Tyr17 of the target, the protein component of bacterial ribonuclease P, presents its aromatic ring from a helix that also bears Arg10 and Arg18. Nearby lie a strand running from Lys21 to Val24, hydrophobic residues such as Ile81, and more positive charge at Lys48, Arg83, Lys100 and Arg104.

Target sequence: MKEPRSLTNRAQYTLVYRQGKVWVTSLLVMKAMLNGLSLSRYGFAVTKKVGKAVQRNRLKRLLREIMRLQSLRPGWDIVLIARPAVVNTDYHQLEQAVTKLLDRAKLLESNEWLN

The starting minibinder, 94 residues long: QELKNYGGIVLSEFDAELLAAGALVEAADIDEELDDEEKNEIFGSKENREYFIKLYNELKERYEQIVQQLDERGFVFEVSYDPKTGEISARPLQ

This is the structural model for those sequences.
């Protein structure tokens, strides 16, 4: 297991698709569910409508870097799904979309650790 | 049919069903590794899946307009669907 924060198992992806709640923006769809673990894991899907394999892999790398920098609440399995509109965005627009999605779904750690 | 207002955007219960259909169809269609039975399970049955796909395809432009309008006002919308009961909701969050 190279990175404990990655969803790499096919069965785990399928479970998130079947049982996860869904959040939607113009750029992204997110599915997420509680995993019963002490950490959160994430994975990415990019529709073929976004482009060829090289473009899709580049987008997955960008999303992975953005997610790596997030302070996620523990215990969630998350799949981020890029909608075709992402082809018209730059890094900062994508990062803002991911952050908004996570915030509205209440998946970001709170700064209020003393409460 | 009830109407709800979200920052100047008026959504009916039918619009909520459309938002749910579009979100579920997009999520299911992106993973090339899902087979048809796995996709059907997301919707509870093949018949439910076919209904949602038809709804989404017929009203795709309205779906995209609503998603864009909500996003412009800072909303993210949450979809919940229980394939056993057919209970569905789409809820804008700000």

All structures and binding effects here are computed, not measured.

In the first step, Ile30Ala with Gln65Glu improves predicted binding, and both swaps are kept. Ile30, in the binder's first helix, rests against target Ala45, Val46, Thr47 and Ile81, which alanine only grazes. Position 65 has no lasting contact either way. Relief of crowding may explain the gain, but neither swap is tested alone.

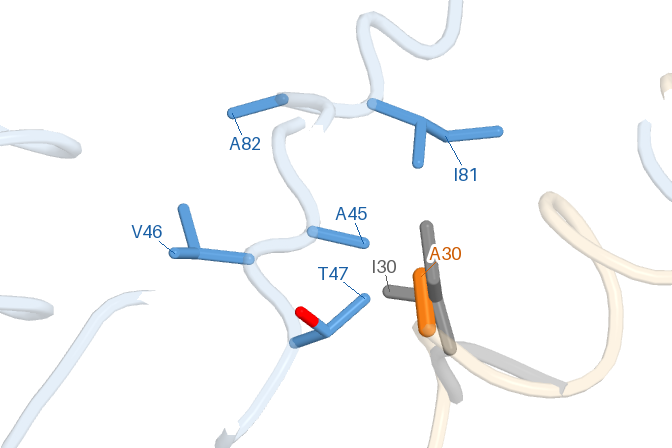
Ile30Ala beside target Ala45, Val46, Thr47 and Ile81, with the old side chain gray, the new one orange and target residues blue. In every panel, a dashed line is a polar contact in that particular model; a bond that most other predictions lack is treated as absent in the text.

Against the best design so far, Leu24Val, Glu32Arg, Glu38Asp and Glu64Ile together lower predicted affinity and are dropped. Binder loop residue 32 trades a salt bridge with target Lys48 for a like-charge encounter, and position 64 loses its bridge to target Arg83. Both changes plausibly suit this basic surface poorly. Binder Val24 gives up leucine's faint contacts, while Asp38 still meets target Thr14.

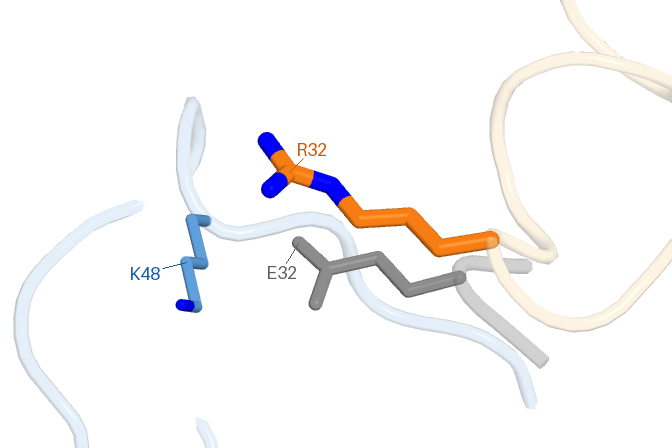
Glu32Arg beside target Lys48.

For Ala28Leu, Glu33Asp, Tyr51Phe and Glu78Gln, the prediction is greatly weakened binding, so none is kept. Glu78, on the binder's third strand, forms a salt bridge with target Lys21 and a hydrogen bond with target Trp23. Neutral glutamine retains only packing against the tryptophan. That loss may outweigh the new bridge from Asp33 to target Arg10, though the other swaps could contribute.

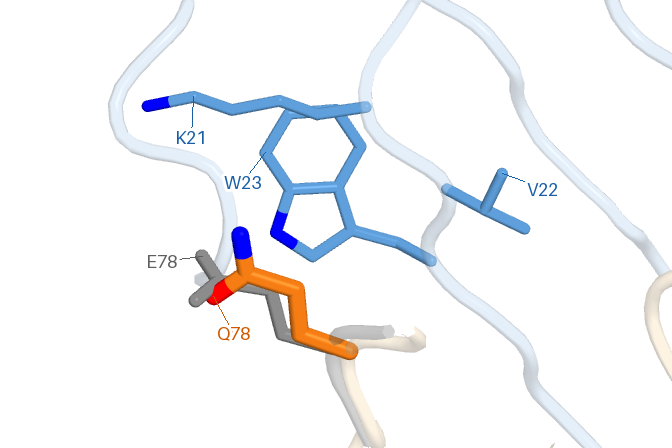
Glu78Gln with target Lys21, Val22 and Trp23.

Combining Ala30Leu, Glu32Gln, Phe77Val and Val79Tyr weakens modelled binding, and the set is discarded. Leu30 reaches target Tyr17, but Gln32 lets go of target Lys48. Binder positions 77 and 79 keep their backbone hydrogen bonds to target Val24 and Val22, with Val77 losing side-chain packing and Tyr79 gaining it. The missing charge at 32 is again a possible cause.

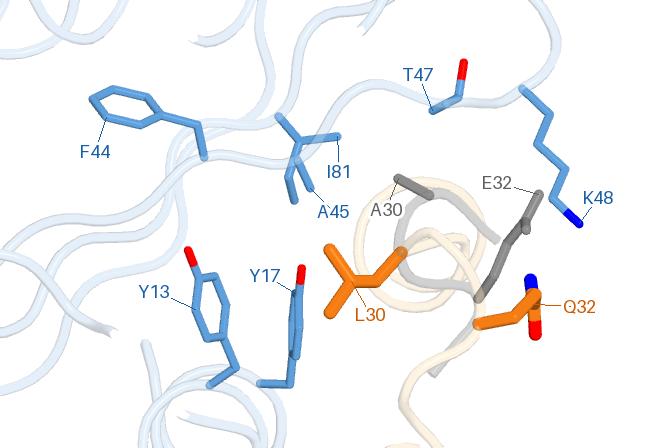
Ala30Leu and Glu32Gln among target residues including Tyr17, Lys48 and Ile81.

Relative to the best design so far, Glu13Ser raises predicted affinity and is carried forward. Neither side chain at this first-helix position holds a contact with the target, and binder Asp71 and Glu78 each lose a hydrogen bond. The contacts do not explain the gain.

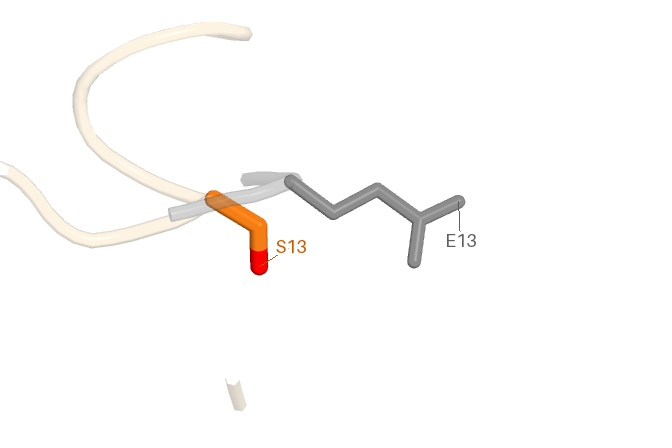
Glu13Ser, with no target residue close enough to draw.

With Glu26Tyr, Ala27Val, Glu41Asp and Leu93Ile, computed binding comes out improved, and all are adopted. In the first helix, Tyr26 exchanges a salt bridge with target Arg83 for packing against target Val29, Arg83 and Pro84. Where Ala27 offers a backbone hydrogen bond to target Tyr17, valine nestles among target Tyr17, Val22, Lys31 and Ile81. Asp41 preserves the bridge to target Arg18, and Ile93 sits more firmly against target Arg104. Fuller nonpolar packing is a likely benefit, though no single swap can claim it.

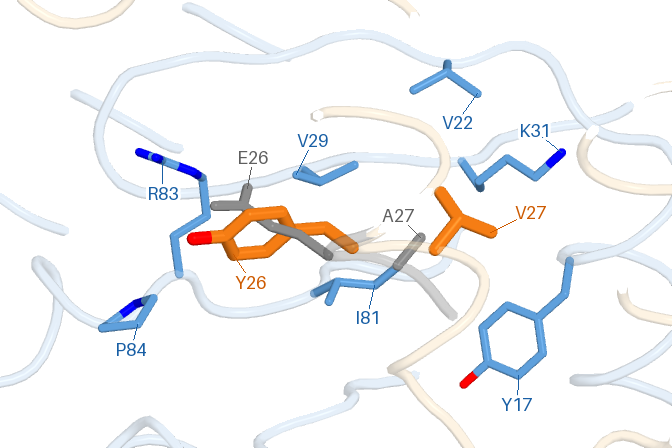
Ala27Val and Glu26Tyr facing target Tyr17, Val22, Val29, Lys31, Ile81, Arg83 and Pro84.

The next step, Tyr26Glu, Glu33Phe, Glu38Tyr and Ile93Asp, weakens predicted binding and is not retained. Glu26 recovers its bridge to target Arg83, but Phe33 merely leans on target Arg10, losing a salt bridge and a backbone hydrogen bond. Asp93 hardly reaches target Arg104 despite its opposite charge. Tyr38 lies against target Thr14 and Arg18 as glutamate does, so the losses at 33 and 93 are the more visible suspects.

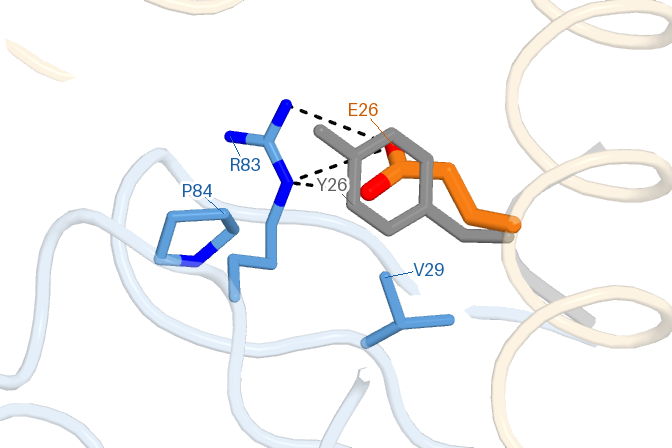
Tyr26Glu near target Val29, Arg83 and Pro84.

Taking the best design so far as baseline, Leu3Phe, Tyr26Glu, Val67Ile and Phe77Leu raise expected affinity, and all stay. Glu26 again pairs with target Arg83 while touching target Val29, which suggests it was not the main problem in the previous step. In the third helix, position 67 shifts its packing from target Ser26 to Val24 and Thr25. Leu77 maintains both backbone pairing and side-chain contact with target Val24, and position 3 stays out of the interface. The credit belongs to the group.

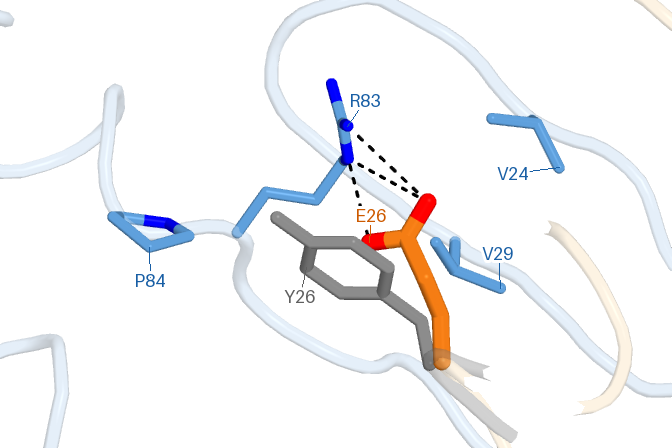
Tyr26Glu with target Val24, Val29, Arg83 and Pro84.

For Asp41Arg, the prediction is essentially unchanged binding, so aspartate remains. Both side chains lie against target Arg18 from the binder's second helix. Arginine brings like charges together at no evident cost, suggesting that charge matters little here.

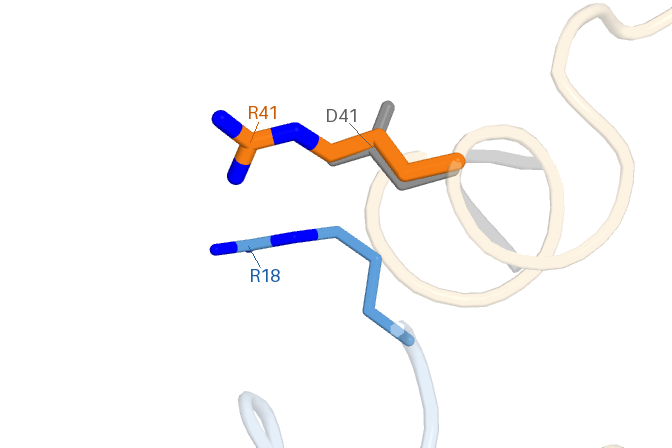
Asp41Arg next to target Arg18.

Together, Ala28Leu, Lys39Ala, Tyr63Ile and Leu77Phe weaken computed binding and are set aside. Positions 28 and 39 have no stable target contact before or after. Ile63 loses tyrosine's light touch on target Val24 and Arg83, and Phe77 keeps the backbone bond to target Val24 without leucine's packing. A looser fit around that valine may be responsible.

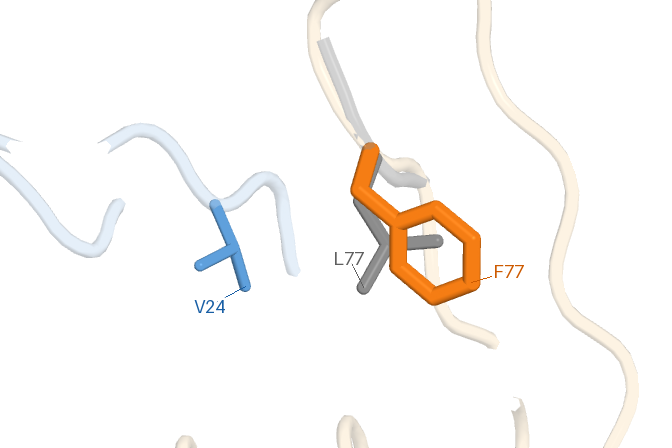
Leu77Phe beside target Val24.

Compared with the best design so far, Val27Lys, Leu34Gln, Tyr63Gln and Glu64Trp sharply lower predicted affinity and are rejected. The variant cannot be placed reliably on the target, so its contacts are unknown. Beforehand, Val27 and Leu34 both press on target Tyr17, and Glu64 pairs with target Arg83. Putting polar groups around the ring while removing that charge pair could plausibly undo the interface.

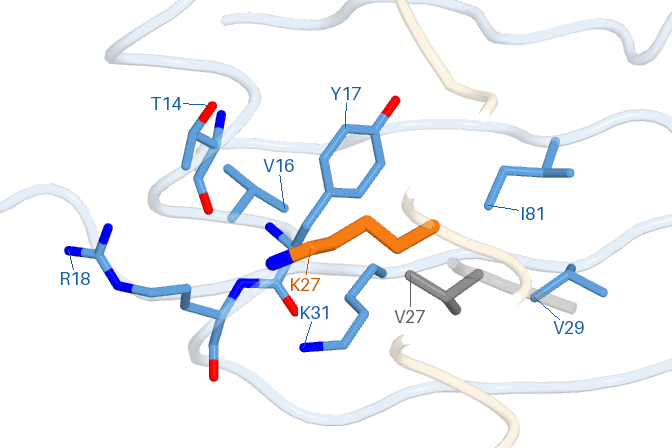
Val27Lys, with the variant laid onto the earlier design's pose, near target residues including Tyr17, Val29, Lys31 and Ile81.

With Asp29Glu and Ile67Val, modelled binding comes out about the same, and neither is adopted. The longer Glu29 forms a salt bridge with target Lys49, where aspartate only brushes target Thr47. Val67 covers target Val24 and Thr25 as isoleucine does. An added salt bridge need not bring a net gain.

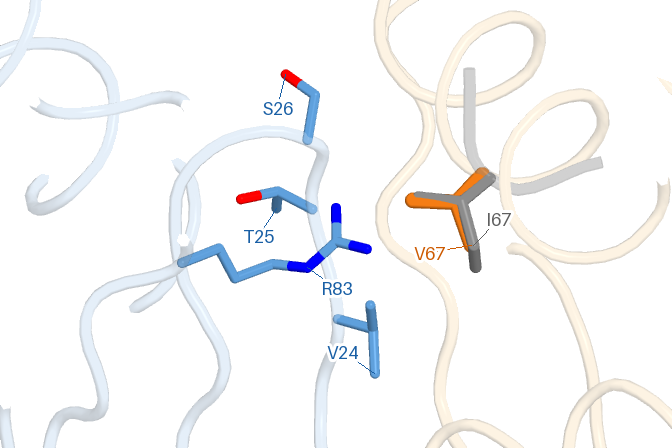
Ile67Val with target Val24, Thr25, Ser26 and Arg83.

Ile67Tyr alone weakens predicted binding, so isoleucine stays. Tyrosine holds on to target Val24 but loses Thr25, and binder Glu26 and Glu38 slip from target Val29 and Thr14, respectively. Since valine and isoleucine both appear acceptable, the ring is probably too bulky for this spot.

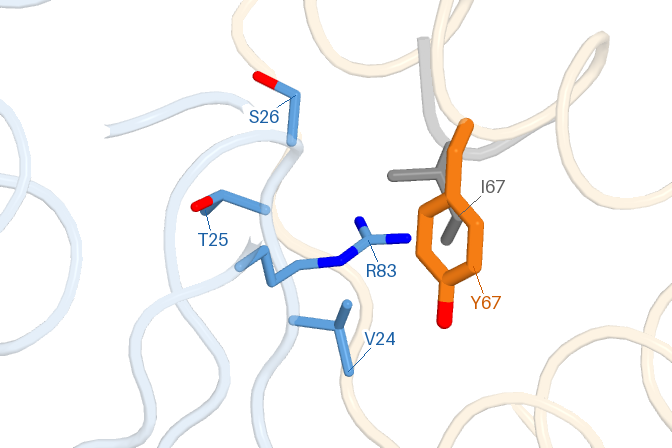
Ile67Tyr with target Val24, Thr25, Ser26 and Arg83.

Phe3Leu with Ala30Val keeps expected affinity near that of the best design so far, which stands. Position 3 still makes no steady contact. Val30 touches target Tyr17 as well as Ile81, while neighbouring binder Asp31 loses its hydrogen bond and packing with that tyrosine. These changes may offset each other.

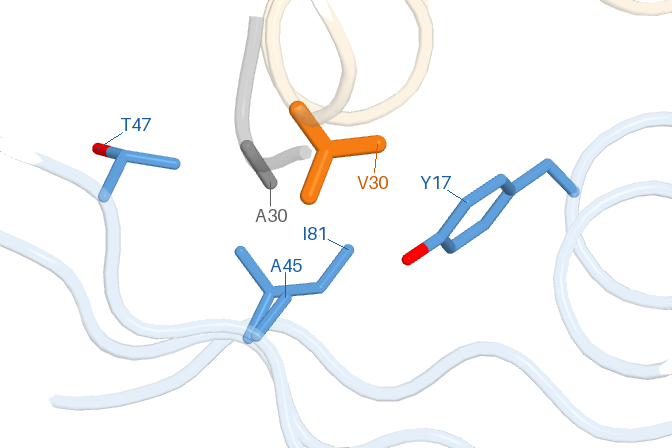
Ala30Val among target Tyr17, Ala45, Thr47 and Ile81.

For Glu33Asp, Leu34Gln, Glu64Lys and Leu77Asp, the prediction is much weaker binding, and the swaps are dropped. The binder shifts position on the target. Asp77 abandons backbone pairing with target Val24 for contacts with Lys100 and Arg104, Gln34 leaves target Tyr17 for Asn9 and Tyr13, and Lys64 loses target Arg83. Asp33 bridges to target Arg64 instead of Arg10. The new charge pairs apparently cannot replace the original packing and strand alignment.

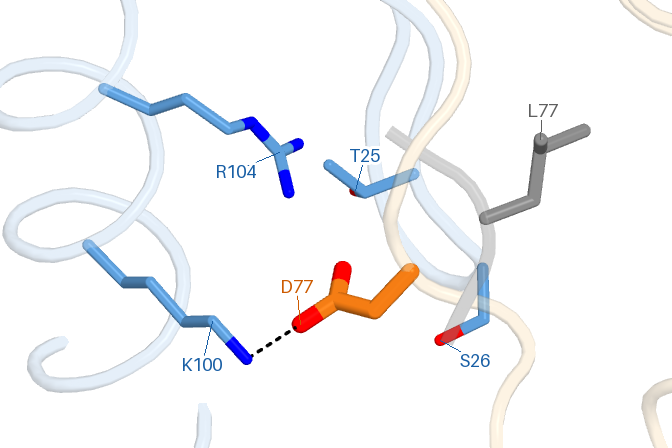
Leu77Asp, with the old binder laid onto the new pose, near target Thr25, Ser26, Lys100 and Arg104.

Val27Ala, Tyr63Ile, Asp71Glu and Leu77Phe greatly weaken predicted binding and are not kept. Ala27 still meets target Tyr17 but no longer reaches Lys31. Glu71 hydrogen-bonds to target Ser26 yet lacks aspartate's salt bridge to target Lys100. Ile63 and Phe77 again shed side-chain contact with target Val24. That pair also appears in an earlier, milder loss, hinting that the swaps at 27 or 71 add to the cost.

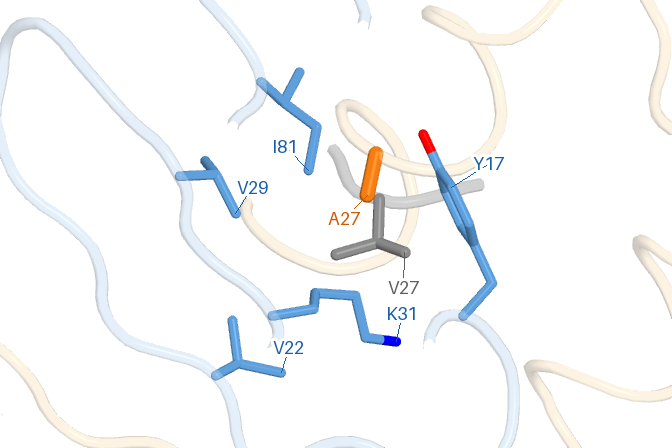
Val27Ala facing target Tyr17, Val22, Val29, Lys31 and Ile81.

The best design overall comes from the eighth step and carries Leu3Phe, Glu13Ser, Ala27Val, Ile30Ala, Glu41Asp, Gln65Glu, Val67Ile, Phe77Leu and Leu93Ile. It is predicted to bind far better than the start, with a confidently modelled interface.

Its sequence: QEFKNYGGIVLSSFDAELLAAGALVEVADADEELDDEEKNDIFGSKENREYFIKLYNELKERYEEIIQQLDERGFVLEVSYDPKTGEISARPIQ

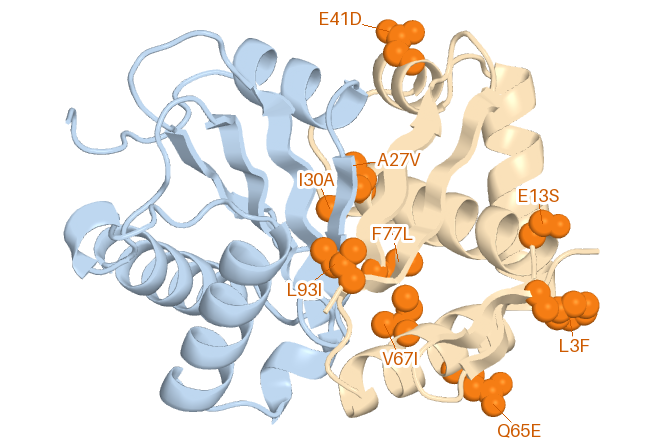
The whole final complex, with the target pale blue, the binder pale orange and side chains that differ from the start as orange spheres.

The predictions favor a binder that pairs a strand with the target's Val22 and Val24, through the backbone at positions 79 and 77, and supports it with moderately sized nonpolar side chains. Leucine at 77 and isoleucine or valine at 67 cover target Val24, Val27 and Leu34 meet target Tyr17, alanine or valine at 30 fits against target Ile81, and Ile93 lies along target Arg104. Around this core they favor acids: binder Glu26 and Glu64 for target Arg83, Glu32 for Lys48, Glu33 for Arg10, Asp71 for Lys100 and Glu78 for Lys21. Binder position 41 tolerates either charge.

The clearest thing to avoid is tyrosine at 67, which lowers predicted affinity by itself. Less certainly, because the evidence comes from grouped swaps, the predictions disfavor polar or charged side chains at 27, 34 and 77, and removal of the acids at 32, 33, 64 and 78.